A leucine sits at the very tip of the target chain, just past a helix that mixes acidic and hydrophobic side chains. The target is ribonuclease Z from Flavicella, or possibly one domain of it.

Target sequence: MKYAKKETYTIVTPTETSFSAFFEALTKELETLKKDHLFIDFLNSFSVSIEELEGFSEISATHKEQGFSFVIVAEGIDIDALEDETLSIVPTLGEAEDTLEMDNIERDLLGL

Starting minibinder, 88 residues: SEEAKKLEKRLLKLLRELRDRVFAAEDPKEQIRIFEEYLEKFVIAVQQGETNSRAMRLLRIAQRTAKAAKEKAKERLAEAKKKGGLNN

Every structure and binding outcome here is a computational prediction, and none comes from an experiment.

The binder meets the site mainly through helices 1 and 3. Each trial alters the parent, meaning the best design so far. Substitutions are always in the binder, and the residues they touch belong to the target.

Problem 1. Binder L12 lies against target D98, E101 and M102, R54 pairs with E95, and K72 hydrogen-bonds to the L110 backbone. What is the verdict on L12F+R54K+K72V?

Solution. Unfavorable: predicted binding is far weaker, so the parent stays. F12 keeps the same neighbors and K54 still forms salt bridges, but valine cannot make lysine's hydrogen bond. That loss may contribute, though no substitution is isolated.

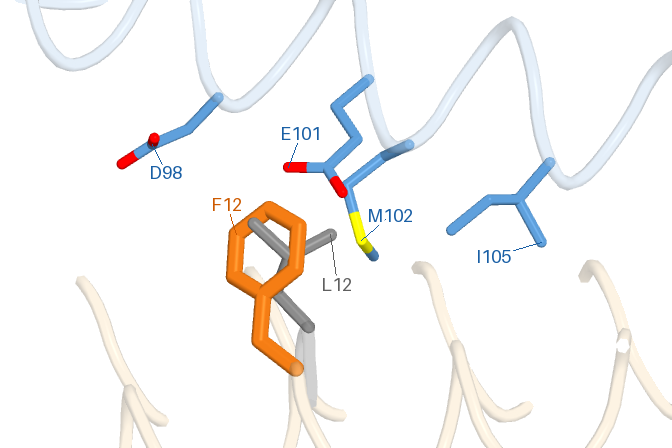
L12F beside target D98, E101, M102 and I105, with the old side chain gray, the new one orange and target residues blue. Each close-up shows one of several predicted models, with close polar atoms joined by dashes; the text counts only contacts that most of the models share.

Problem 2. Binder S53, in helix 3, hydrogen-bonds to target D80. Is S53R tolerated without loss of affinity?

Solution. Yes, and predicted affinity even improves, making this the new parent. Arginine rests against I79 and D80 and bonds to the backbone of I79, D80 and L82. Its reach and multiple hydrogen-bond donors probably suit these backbone carbonyls.

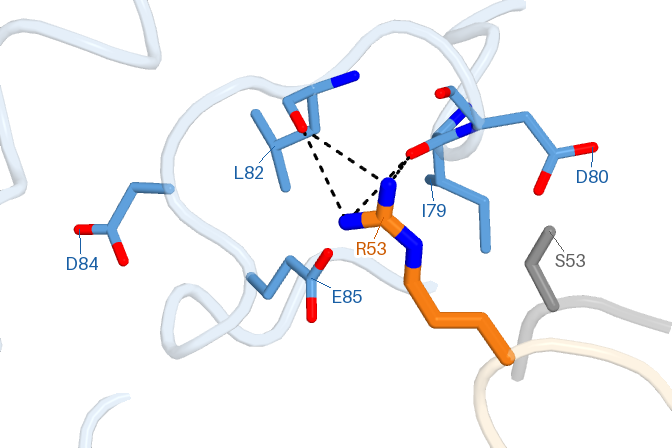
S53R near target I79, D80 and L82, with the old binder laid onto the new pose.

Problem 3. Binder R54, next along helix 3, now hydrogen-bonds to target T99. Should we worry about R54Q?

Solution. Yes, binding is predicted to worsen, and the parent is kept. Q54 touches I79 instead of T99, while binder R53 loses its bond to the I79 backbone. The lost polar contacts may explain the decline.

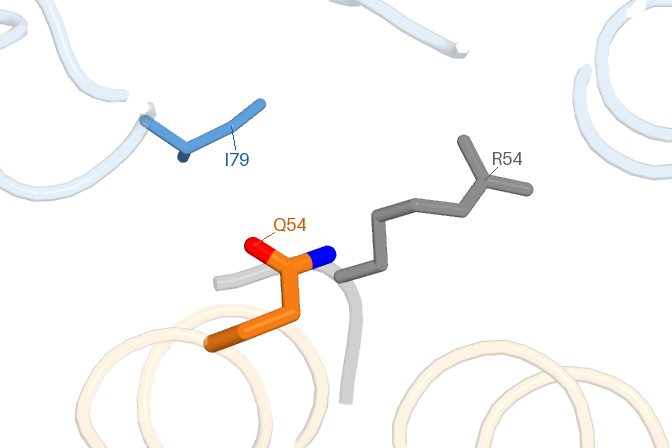
R54Q beside target I79, with the old binder laid onto the new pose.

Problem 4. In binder helix 1, L15 touches target I105, R16 pairs with E101, and L18 touches L109. What is the verdict on L15F+R16E+L18F?

Solution. Unfavorable: modelled binding is much weaker, and the variant is dropped. F15 reaches more of the target helix, but E16 puts a negative charge near E101, and binder F35 loses L109 and L112. Repulsion and crowding by F18 are both plausible causes.

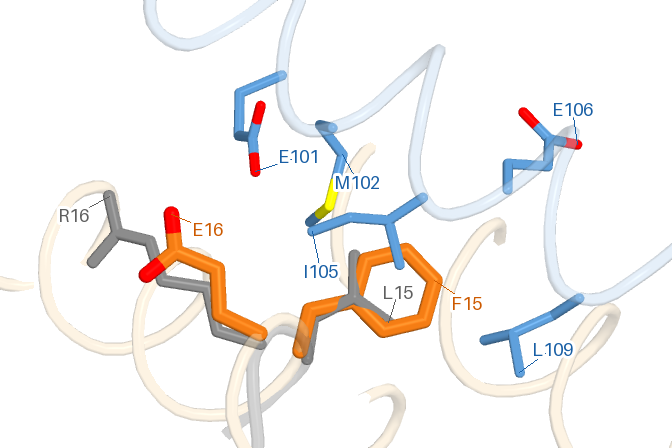
L15F+R16E against target E101, M102, I105, E106 and L109.

Problem 5. Also in helix 1, K5 pairs with target E95, L18 meets L109, and F23 covers D108 and L112. Is K5R+L18V+F23V tolerated?

Solution. No, predicted affinity falls sharply, so the parent stands. R5 switches to D98, and the valines only graze L109 and L112. They are probably too short to cover these leucines.

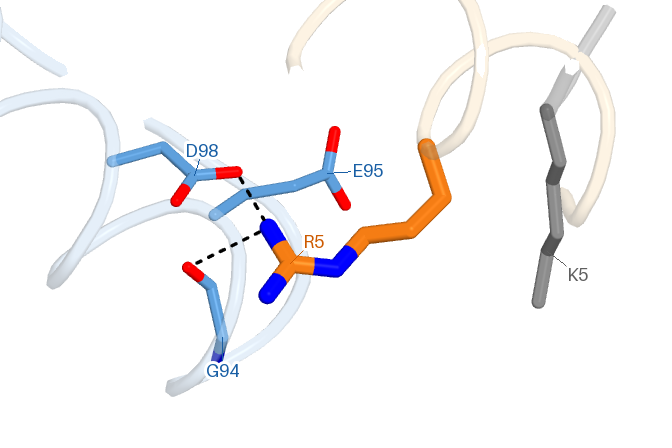
K5R near target E95 and D98, with the old binder laid onto the new pose.

Problem 6. Binder K5 pairs with target E95, and L15 touches I105. In helix 3, R57 bonds to S88, touches M102 and pairs with D103, close to the target's positive K64. Is K5L+L15F+R57K cause for concern?

Solution. No, predicted binding is about the same, and the parent is retained. L5 leaves the target, F15 spreads along its helix, and K57 bonds to the E85 and L87 backbone. Gains may offset losses, and L15F alone now seems unlikely to explain trial 4.

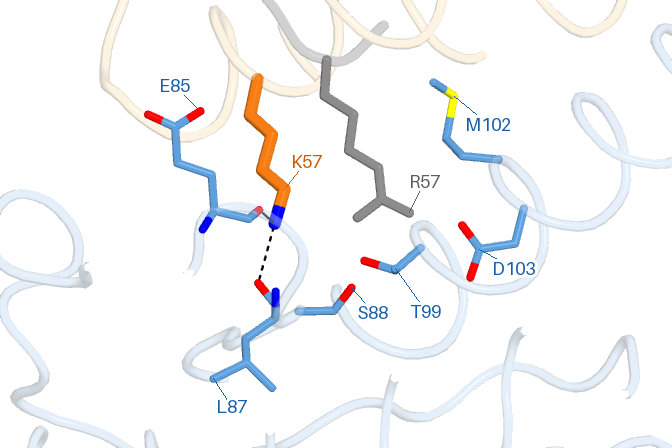
R57K among target E85, L87, S88, M102 and D103.

Problem 7. Binder K72, in helix 3, bonds to the backbone of target L110 and L112. What is the verdict on K72R?

Solution. Indifferent: computed binding hardly changes, so the parent stays. Arginine keeps both bonds and also reaches the L109 backbone. Either positive donor appears to satisfy this end of the target.

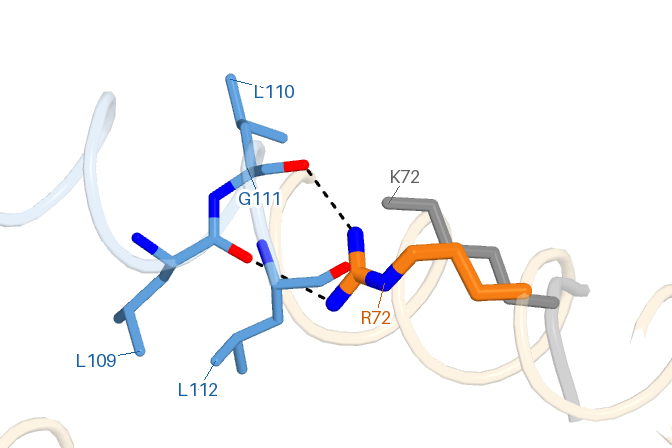
K72R beside target L109, L110, G111 and L112.

Problem 8. Binder E8, in helix 1, sits near the similarly charged target E95. Is E8Q tolerated?

Solution. Yes, with predicted affinity essentially unchanged, and the parent is kept. Neutral Q8 bonds to T99 and the E95 backbone and touches D98 and M102. Binder V22 and F35 lose L112, however, perhaps cancelling the benefit.

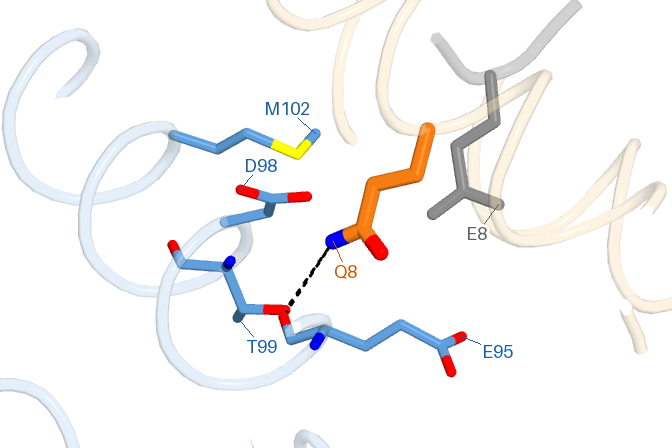
E8Q near target E95, D98, T99 and M102.

Problem 9. Binder K5 and R16 form salt bridges with target E95 and E101, respectively, and R54 bonds to T99. Should we worry about K5R+R16H+R54N?

Solution. Yes, binding is predicted to be far worse, and the variant is discarded. R5 moves to D98, H16 hydrogen-bonds to E101, and N54 bonds to E95. Giving up the E101 salt bridge and the T99 bond may be costly, though the effects cannot be separated.

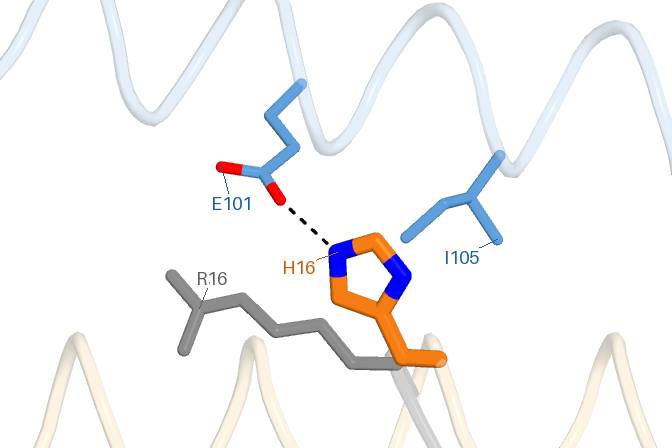
R16H beside target E101 and I105.

Problem 10. Along binder helix 1, L12 touches target D98, R19 lies on I105, and V22 meets L109 and L112. What is the verdict on L12Y+R19M+V22Y?

Solution. Unfavorable: predicted binding is far weaker, so the parent stands. The variant cannot be placed reliably on the target, leaving no contacts to explain the result. Crowding by the tyrosines is only a guess.

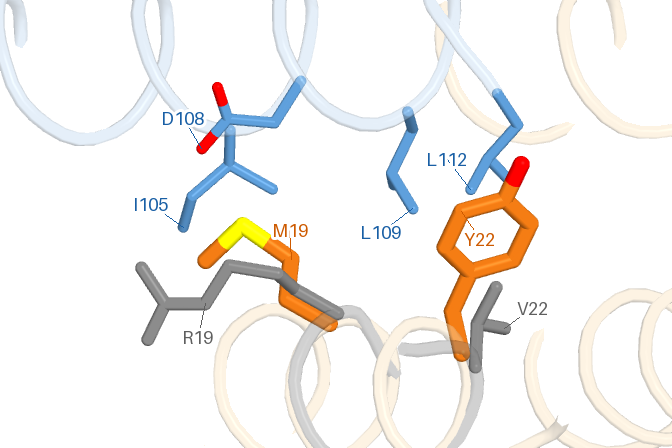
R19M+V22Y near target I105, D108, L109 and L112, with the variant laid onto the parent's pose.

Problem 11. Binder I61, in helix 3, nestles against target M102 and E106. Is I61L tolerated?

Solution. No, predicted affinity drops, and isoleucine stays. L61 makes no lasting target contact. Leucine is the same size but branches farther from the backbone, so shape probably matters here.

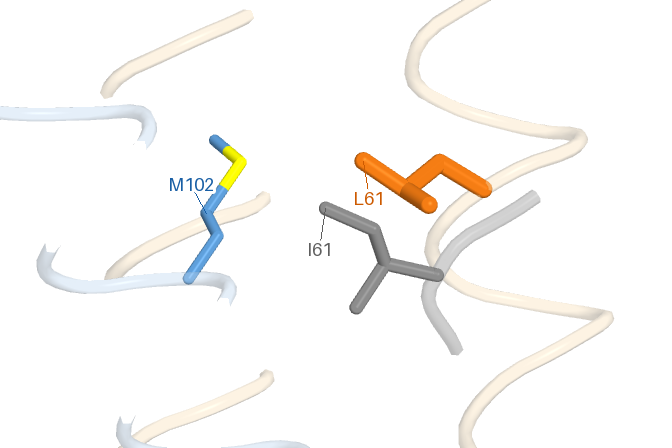
I61L near target M102, with the old binder laid onto the new pose.

Problem 12. Binder E8 lies near target E95, loop residue T51 has no stable partner, and R54 bonds to T99. Is E8Q+T51P+R54Q cause for concern?

Solution. No, it is expected to enhance binding, and it becomes the parent. Q8 only brushes E95, P51 stays off the target, and Q54 keeps the T99 bond, unlike in trial 3. Binder R53 shifts its backbone bonds toward target D84 and E85. Neither glutamine helps alone, so proline may reshape the approach to helix 3, or the substitutions may cooperate.

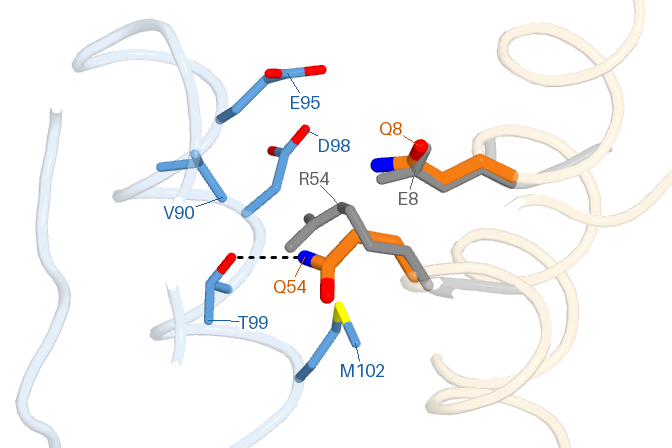
E8Q+R54Q near target V90, E95, D98, T99 and M102.

Problem 13. In this parent, K72 touches target L112 and bonds to its backbone. What is the verdict on K72R now?

Solution. Indifferent: no real change is predicted, and lysine stays. Arginine adds bonds to the L109 and L110 backbone, but exposed hydrogen bonds compete with water and may be worth little.

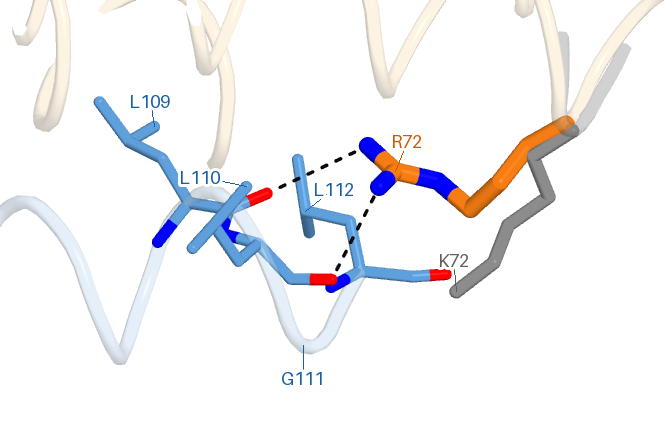
K72R against target L109, L110, G111 and L112.

Problem 14. Binder K13 and R21, in helix 1, have no stable target contacts, while R57 engages S88, M102 and D103. Is K13Q+R21E+R57K tolerated?

Solution. No, modelled affinity declines, so the parent remains. The binder shifts, and K57 meets I79 and the L87 backbone. Q13 and E21 stay off the target but make the binder more negative, which may matter at an acidic site, especially as trial 6 accommodates R57K.

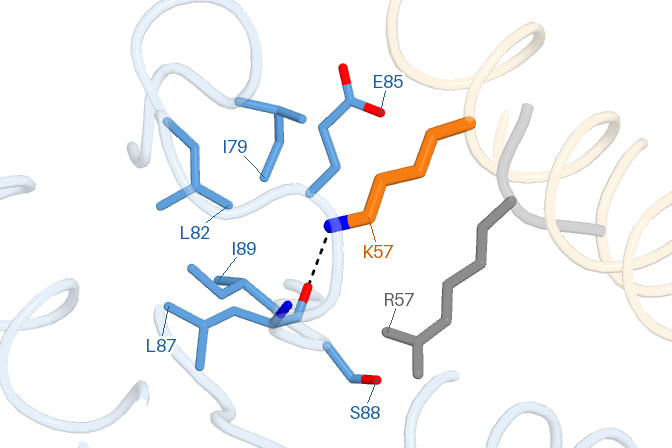
R57K near target I79, L87 and S88, with the old binder laid onto the new pose.

Problem 15. Binder K72 holds target L112, while the binder's A80 in helix 3 and G85 in a loop have no lasting partners. Should we worry about K72R+A80L+G85K?

Solution. No, it seems to leave predicted binding alone, and the parent is kept. R72 again bonds to the L109, L110 and L112 backbone. L80 and K85 remain out of contact, probably explaining why they add nothing evident.

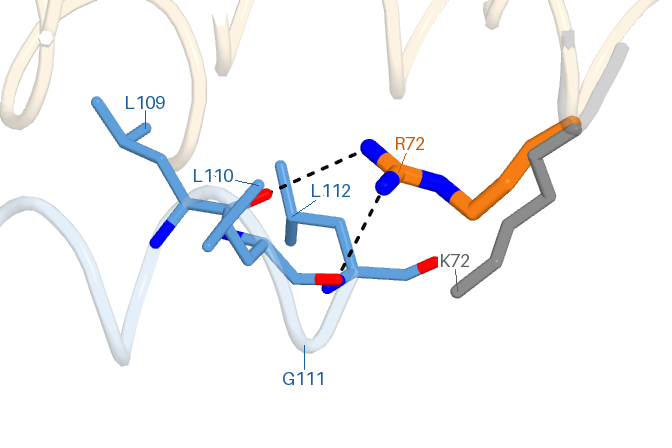
K72R alongside target L109, L110, G111 and L112.

Problem 16. In binder helix 3, R57 engages target S88, M102 and D103, I61 touches M102 and E106, and T65 meets E106, L109 and L110. What is the verdict on R57T+I61N+T65V?

Solution. Indifferent: computed binding is similar, so the parent stays. T57 hydrogen-bonds to E85 and N61 to E106, while V65, shaped like threonine, keeps the same neighbors. New polar contacts may compensate for those given up.

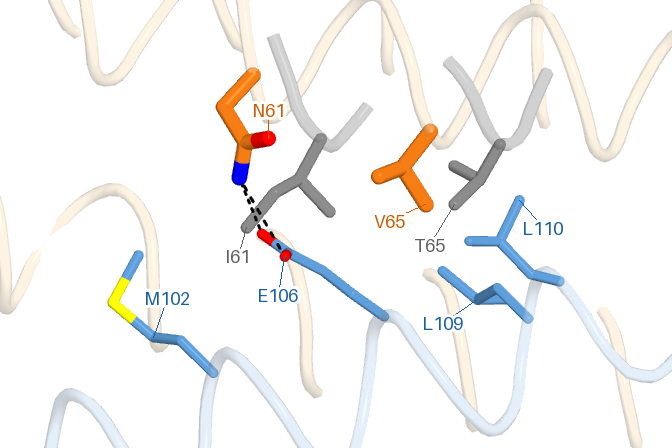
I61N+T65V against target M102, E106, L109 and L110.

Problem 17. Binder F23 covers target D108 and L112, R53 bonds to the D84, E85 and L87 backbone, and Q54 bonds to T99. Is F23L+R53S+Q54R tolerated?

Solution. No, predicted affinity falls, and the variant is dropped. The binder shifts, with L23 touching only L112, S53 bonding to D80 and R54 to the I89 backbone. Releasing the target loop is a likely cause, consistent with trial 2, but is not isolated here.

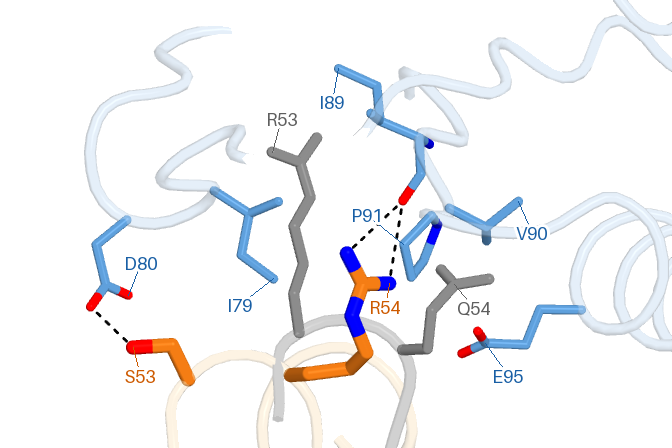
R53S+Q54R near target I79, D80 and I89, with the old binder laid onto the new pose.

Problem 18. Binder L12 touches target D98, K72 bonds to the L112 backbone, and R76, farther along helix 3, grazes L112. Is L12W+K72Y+R76Y cause for concern?

Solution. Yes, binding is predicted to worsen greatly, so the parent stands. W12 contacts D98, E101 and M102, but neither tyrosine holds the target. Losing positive charge near its terminus may be responsible, as may tryptophan's bulk.

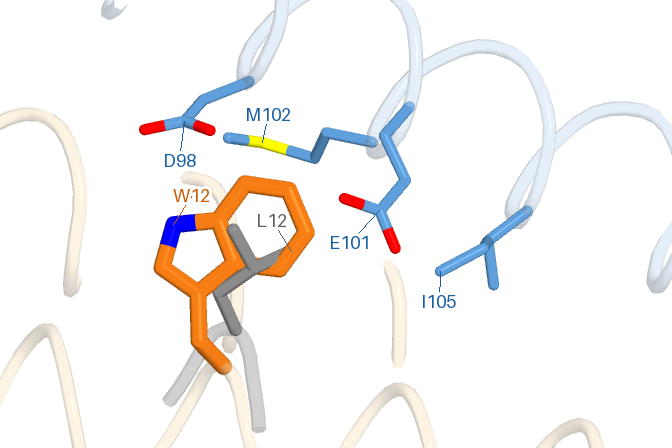
L12W beside target D98, E101, M102 and I105.

Problem 19. Binder I61 touches target M102 and E106, the binder's R64 pairs with E106, and K72 holds L112. What is the verdict on I61V+R64F+K72M?

Solution. Unfavorable: predicted binding is much weaker, and the parent is retained. V61 loses M102, F64 trades the salt bridge for contact with L110, and M72 scarcely reaches L112. Nonpolar side chains probably cannot replace these charged interactions.

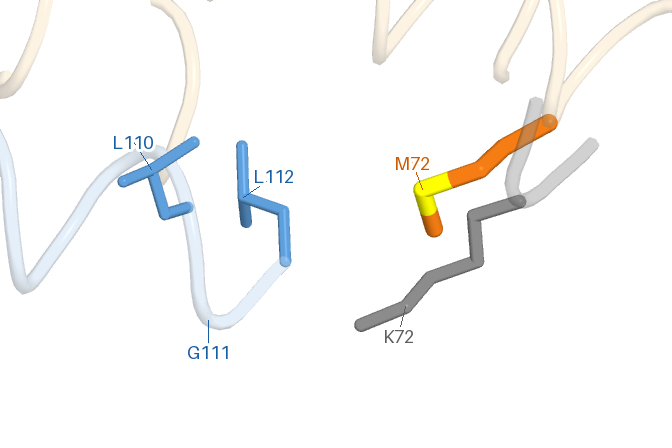
K72M near target L110, G111 and L112.

The best design comes from trial 12 and carries E8Q+T51P+S53R+R54Q. It is predicted to bind far better than the starting design, with a confidently modelled interface.

Final sequence: SEEAKKLQKRLLKLLRELRDRVFAAEDPKEQIRIFEEYLEKFVIAVQQGEPNRQAMRLLRIAQRTAKAAKEKAKERLAEAKKKGGLNN

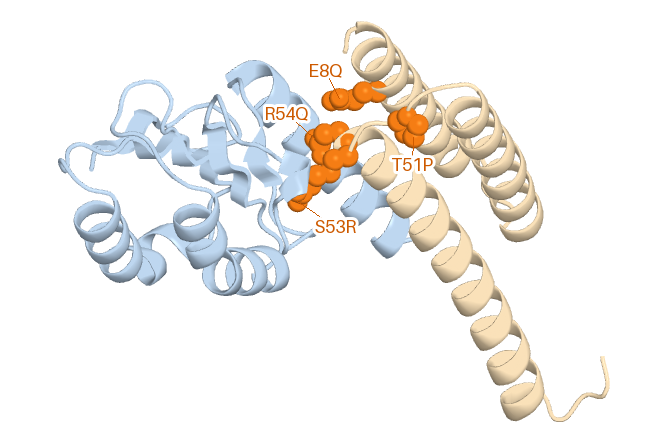
The final complex, with the target pale blue, the binder pale orange and side chains that differ from the start as orange spheres.

The predictions favor hydrophobic cover for the target helix and its tip, bordered by hydrogen-bond donors. Binder L15, L18, V22, F23 and F35 cover target I105, L109 and L112, while L58, I61 and T65 lie along M102, E106 and the nearby leucines. At binder position 61, isoleucine fares better than leucine, although asparagine is accommodated in one combination.

The clearest single gain is arginine at binder position 53, which reaches the target's loop backbone. Glutamine at 54 is favored together with Q8 and P51, where it keeps its bond to target T99. Position 72 suits lysine or arginine facing the target's terminal backbone, and binder R16 and R64 complement target E101 and E106. Position 57 appears more adaptable.

The predictions argue against aromatic residues at binder position 12, smaller side chains at 18 and 23, and removing the positive charge at 16, 64 or 72, although each of these warnings comes from combined substitutions. Extra contacts alone do not ensure better predicted binding.